# Fitting a nanobody to an F5/8 type C domain

How can a binder cover exposed hydrocarbon while accommodating the charges around it? That is the problem posed by this F5/8 type C domain-containing protein from Mamiellaceae, whose site combines aromatic and small side chains on strands with acidic and basic ones on loops.

Target: MTDMASPGAGASVVMATCSDERHPPHNALDEDERSFWVTTGLFPQEIVVKLGKTSQVTKVRTLTANVRKFSLEYCDDDEPIGFKPAFEVELGDKGPARLQTEVHQVNCRAKFLKFVIGSGWGDFASVHRISVF

Starting nanobody: QVQLQESGGGLVQSGGSLRLSCAASRNIEDFLVMGWYRQAPGNQRELVASILGEDRIKYVDSVKGRFTISRDIAENTVYLQMNSLNPEDTAVYYCKGLIFEGLEFYEYWGKGTQVTVSS

All structures and outcomes here are computed, and none has been tested experimentally. Numbering is sequential along each chain, not by an antibody scheme. Each round mutates the reference, meaning the best nanobody so far, and residues belong to the nanobody unless marked as the target's.

## Round 1

What happens with Leu52 to Gly and Leu98 to Asp?

The variant is far inferior by the score. Both leucines touch target Phe124 in the reference, and Leu52, in CDR2, also meets target Val38. The variant cannot be placed reliably. Removing hydrocarbon and putting a charge beside an aromatic ring are both plausible costs.

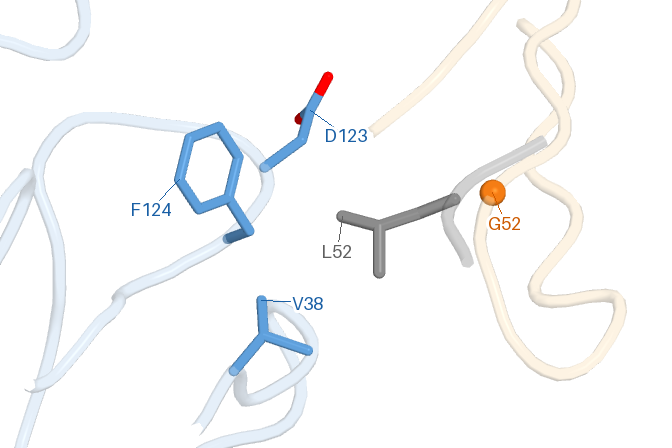
Leu52 to Gly, overlaid on the reference pose, with the old side chain gray, the new residue orange and target Val38, Asp123 and Phe124 blue. These views use one predicted model apiece and draw its polar contacts as dashes; only those that persist from model to model count as bonds in the text.

## Round 2

How does Phe105 to Leu, in CDR3, fare?

It is inferior by the score. The ring lies against target Ala65, Ala97, Leu99 and Phe124, whereas leucine reaches only target Ala97 and Phe124. Being hydrophobic is apparently not enough here; breadth seems to matter too.

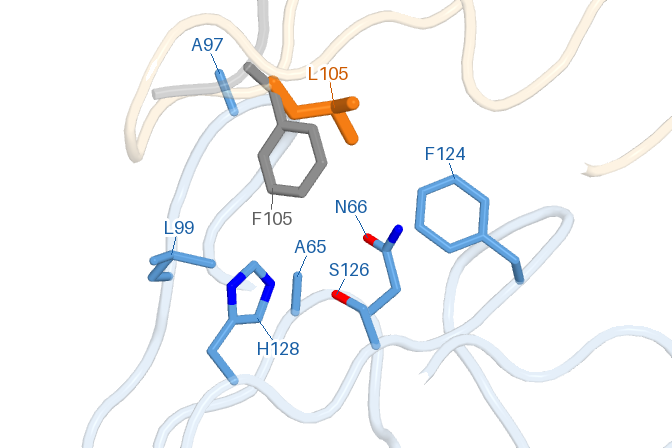
Phe105 to Leu beside target Ala65, Ala97, Leu99 and Phe124.

## Round 3

What does Leu32 to Val do in CDR1?

The score is about level, and the reference stays. Valine keeps leucine's contact with target Phe36 and loses target Phe124, while its backbone gains a hydrogen bond to target Arg22. The gains and losses may cancel.

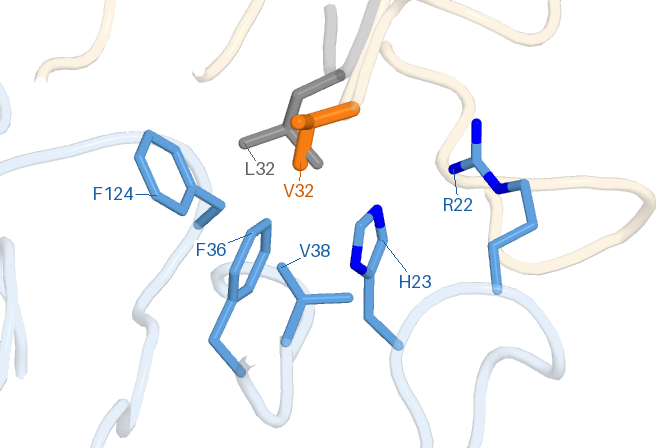
Leu32 to Val beside target Arg22, Phe36 and Phe124.

## Round 4

What follows from Leu98 to Arg with Leu103 to Lys?

This pair is inferior by the score. In the reference, these CDR3 leucines rest on target Phe124 and on target Glu33 and Arg34, respectively. The variant has no dependable pose, but burying arginine or bringing lysine near target Arg34 could be unfavorable.

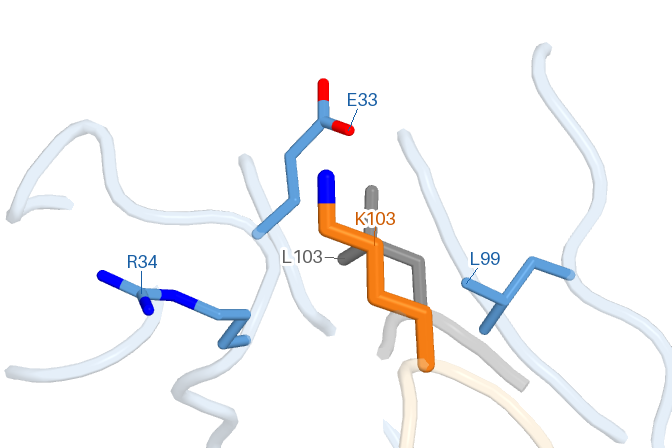
Leu103 to Lys beside target Glu33, Arg34 and Leu99.

## Round 5

How does Leu32 to Thr with Phe100 to Asp compare?

By the score, it is far inferior. Leu32 normally meets target Phe36 and Phe124, while Phe100, in CDR3, covers target Arg34, Phe36, Leu99 and His128. The new contacts are uncertain, though both replacements bring polar groups that are costly to strip of water.

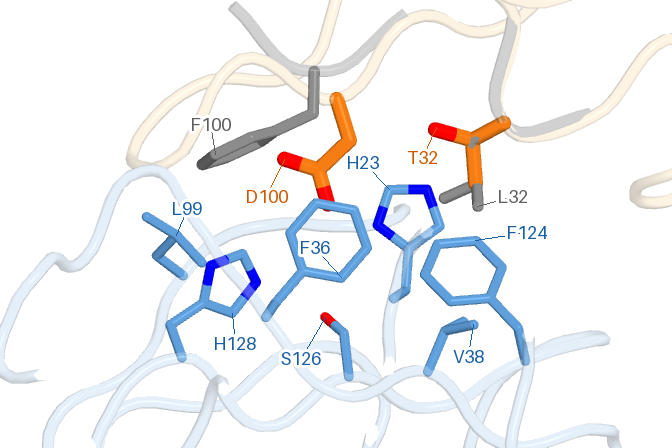
Phe100 to Asp and Leu32 to Thr, overlaid on the reference pose, near target Phe36, Phe124 and His128.

## Round 6

What about Gly53 to Ser with Phe100 to Leu?

The result is far inferior by the score, and no trustworthy pose emerges. Gly53 only grazes target Asp20, but glycine can adopt backbone angles that CDR2 may need. That explanation cannot be separated from the loss of the Phe100 ring.

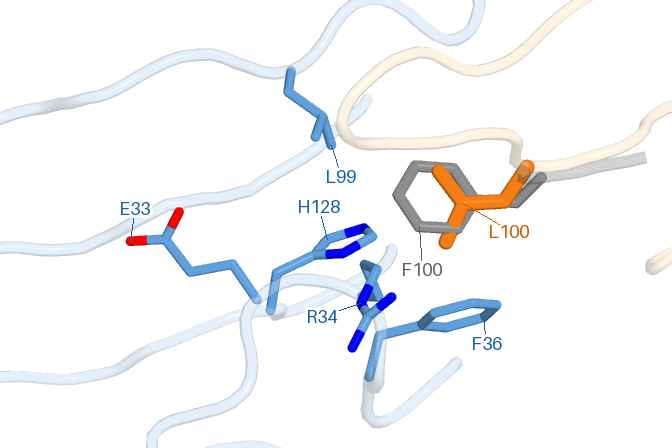
Phe100 to Leu beside target Arg34, Phe36, Leu99 and His128.

## Round 7

Where do Leu98 to Arg and Phe100 to Lys lead?

They give a design far inferior by the score, with no reliable placement. Two positive charges replace side chains covering target Phe124 and Phe36, probably a poor match for a largely nonpolar patch bordered by target Arg34.

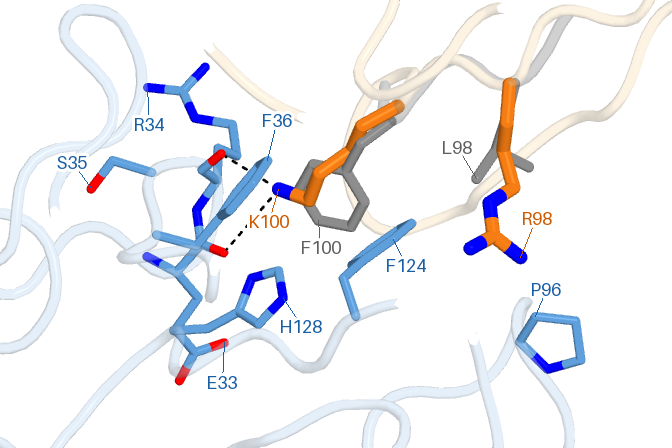
Phe100 to Lys and Leu98 to Arg near target Arg34, Phe36 and Phe124.

## Round 8

How does the design respond to Gly53 to Glu with Arg56 to Lys?

It becomes far inferior by the score, and its pose is unresolved. Glutamate may strain CDR2 or repel nearby target Asp20. Lysine keeps the charge of Arg56 but might not reproduce its contact with target Thr40.

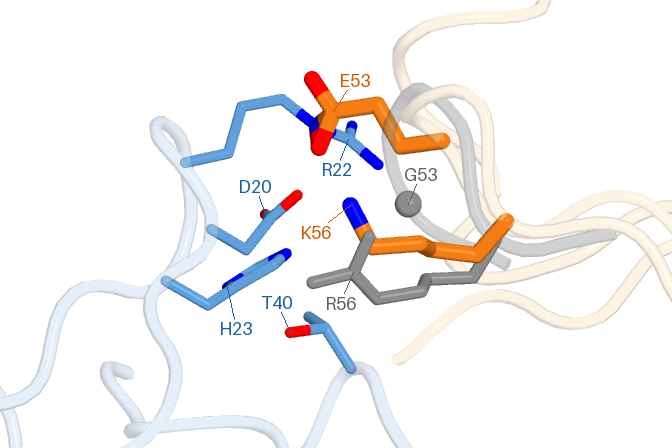
Arg56 to Lys and Gly53 to Glu near target Asp20 and Thr40.

## Round 9

What comes of Glu29 to Leu with Phe100 to Asn?

The variant is roughly equal by the score and is not kept. Position 29, in CDR1, trades its salt bridge with target Arg22 for a backbone hydrogen bond, and Asn100 retains only target Phe36. New bonds from Tyr37 and Lys96 to target Asp123 may compensate. A ring at position 100 is evidently not indispensable.

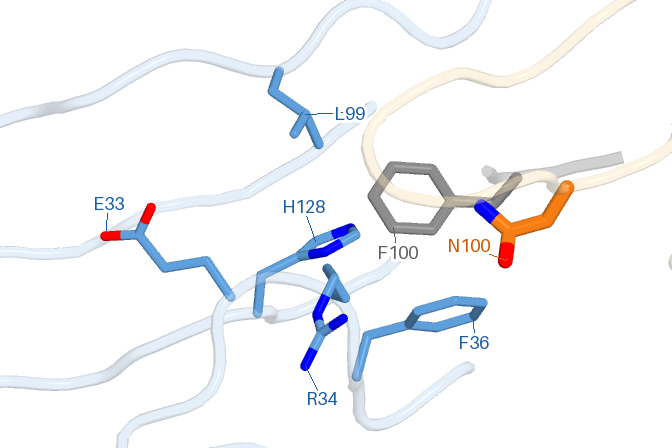
Phe100 to Asn beside target Phe36, Leu99 and His128.

## Round 10

What is the effect of Leu52 to Val with Phe105 to Tyr?

The pair is superior by the score and becomes the reference. Position 52 shifts from target Val38 and Phe124 to target Thr40. Tyr105 keeps a ring against target Ala97 and Phe124, and adds hydrogen bonds to target Asn66 and the target Ala97 backbone. A ring bearing a hydroxyl plausibly suits this polar edge.

Tyr37 and Lys96 also engage target Asp123. Neither mutation can be credited alone.

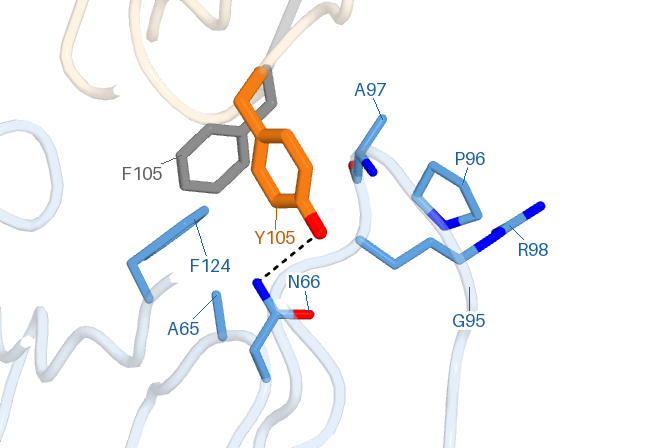
Phe105 to Tyr beside target Asn66, Pro96, Ala97 and Phe124.

## Round 11

How do Leu98 to Phe and Phe100 to Tyr perform together?

They are inferior by the score. Phe98 meets target Phe124 as leucine does, and Tyr100 adds hydrogen bonds to target Ser126 and His128. However, position 100 loses its current contact with target Phe124, Glu29 loses its salt bridge, and Tyr105 loses its bond to target Ala97. The new bonds may not repay those losses.

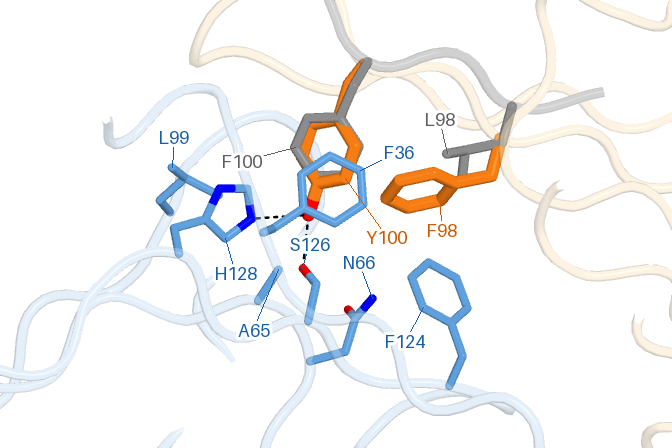
Phe100 to Tyr and Leu98 to Phe near target Phe124, Ser126 and His128.

## Round 12

What does Leu32 to Phe do alone?

It leaves the design far inferior by the score, without a credible pose. Leucine sits among target Phe36, Val38 and Phe124, a space that probably cannot hold a larger, rigid ring.

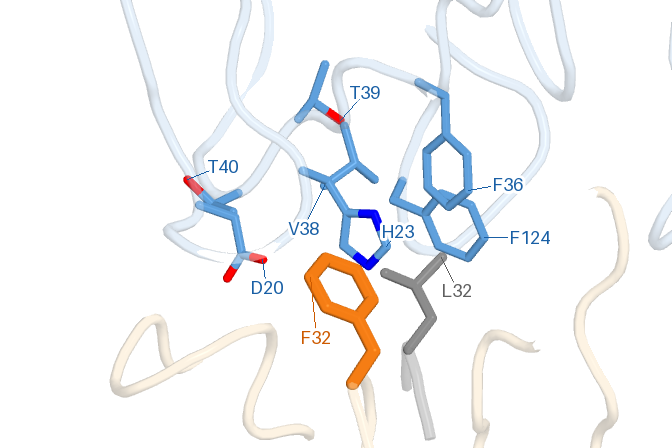
Leu32 to Phe beside target Phe36, Val38 and Phe124.

## Round 13

What if Leu32 to Val comes with Lys96 to Trp?

The combination is inferior by the score. Val32 again loses target Phe124. In CDR3, Trp96 gives up lysine's salt bridge to target Asp123 and finds no lasting contact. Since valine was tolerated in an earlier reference, tryptophan is the likelier cause.

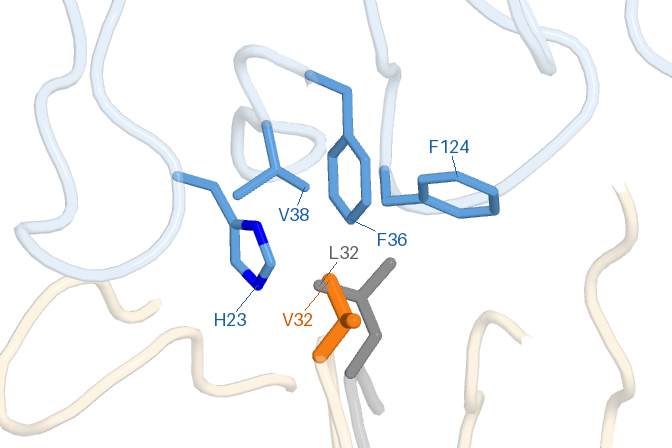
Leu32 to Val beside target His23, Phe36, Val38 and Phe124.

## Round 14

How does Lys58 to Val, in CDR2, turn out?

It is far superior by the score and is carried forward. In the reference, lysine merely brushes target Gly41, whereas valine nestles against target Thr40 and Leu42. A compact hydrocarbon seems to suit this patch better than a long, charged chain. Leu32 also gains target His23 and Val52 gains target Val38, although Glu29 loses its salt bridge.

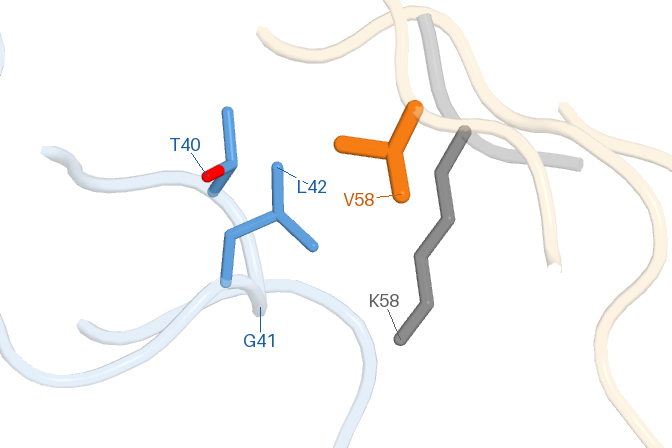
Lys58 to Val beside target Thr40, Gly41 and Leu42.

## Round 15

What results from Leu32 to Thr with Arg56 to Gly?

By the score, the variant is inferior. Leu32 touches target His23, Phe36, Val38 and Phe124, of which threonine keeps only Phe36. Glycine gives up arginine's contact with target Cys18 and its bond to the target Ser19 backbone, and scarcely reaches target Thr40. Either loss of packing could be responsible.

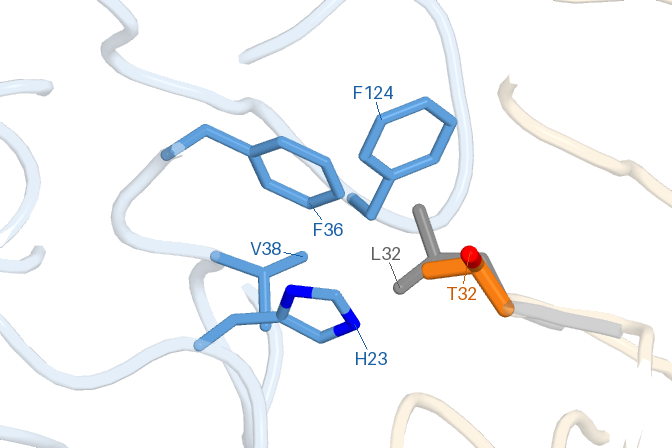
Leu32 to Thr beside target His23, Phe36, Val38 and Phe124.

## Round 16

How does Glu29 to Arg compare with the reference?

It proves inferior by the score. Glutamate now only skims target Arg22. Arginine gains a backbone hydrogen bond to that residue but brings two positive charges together, and the repulsion may outweigh the bond. Val52 also loses target Val38.

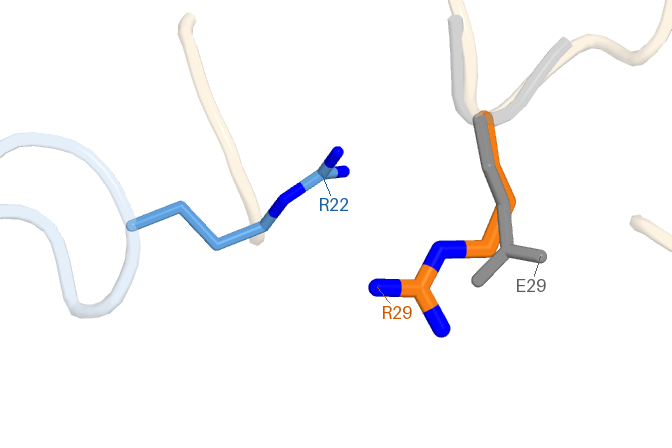
Glu29 to Arg beside target Arg22.

## Round 17

What happens when Gly53 to Phe accompanies Leu103 to Val?

The design is far inferior by the score and cannot be positioned with confidence. Phenylalanine may crowd the loop near target Asp20, while valine may fall short of leucine's contacts with target Glu33, Arg34 and Leu99.

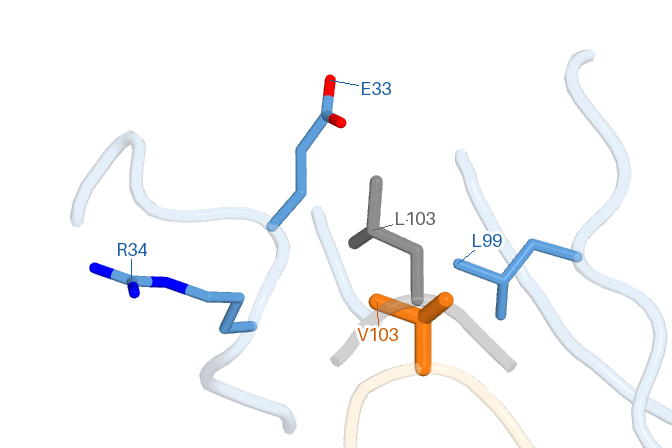
Leu103 to Val beside target Glu33, Arg34 and Leu99.

## Round 18

What does Glu29 to Arg give with Arg56 to Leu?

This design is superior by the score and becomes the reference. Leu56 loses the bond to target Ser19 but keeps target Cys18 and Thr40 and adds target Asp20. Arg29 again bonds through its backbone to target Arg22, now without close like charges. Because Arg29 alone is inferior against the same reference, Leu56 appears to supply the gain, perhaps through snugger packing.

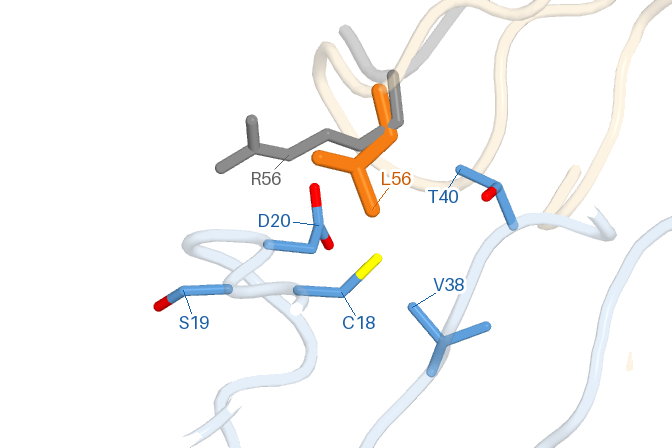
Arg56 to Leu beside target Cys18, Ser19, Asp20 and Thr40.

## What this target wants

The best design comes from round 18 and is far superior to the start by the score, with a confidently predicted interface. It carries Glu29 to Arg, Leu52 to Val, Arg56 to Leu, Lys58 to Val and Phe105 to Tyr.

Final nanobody: QVQLQESGGGLVQSGGSLRLSCAASRNIRDFLVMGWYRQAPGNQRELVASIVGEDLIVYVDSVKGRFTISRDIAENTVYLQMNSLNPEDTAVYYCKGLIFEGLEYYEYWGKGTQVTVSS

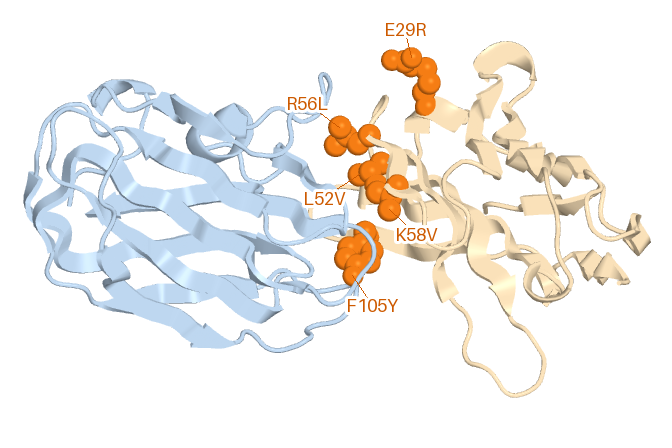
The final complex, with the target pale blue, the nanobody pale orange and the mutated side chains as orange spheres.

The predictions favor a hydrophobic center, with Leu32, Leu98 and Phe100 covering the patch formed by target Phe36 and Phe124, and Leu103 alongside. Around target Thr40 they favor modest aliphatic side chains at positions 52, 56 and 58, with the clearest evidence for Val58. At the edges they favor matched polar groups: Tyr105 toward target Asn66, and Tyr37 and Lys96 toward target Asp123.

They disfavor a bulky ring at position 32 and a smaller side chain at 105. They also argue against charges at 98, 100 or 103 and against replacing Gly53, although those warnings rest on paired mutations alone.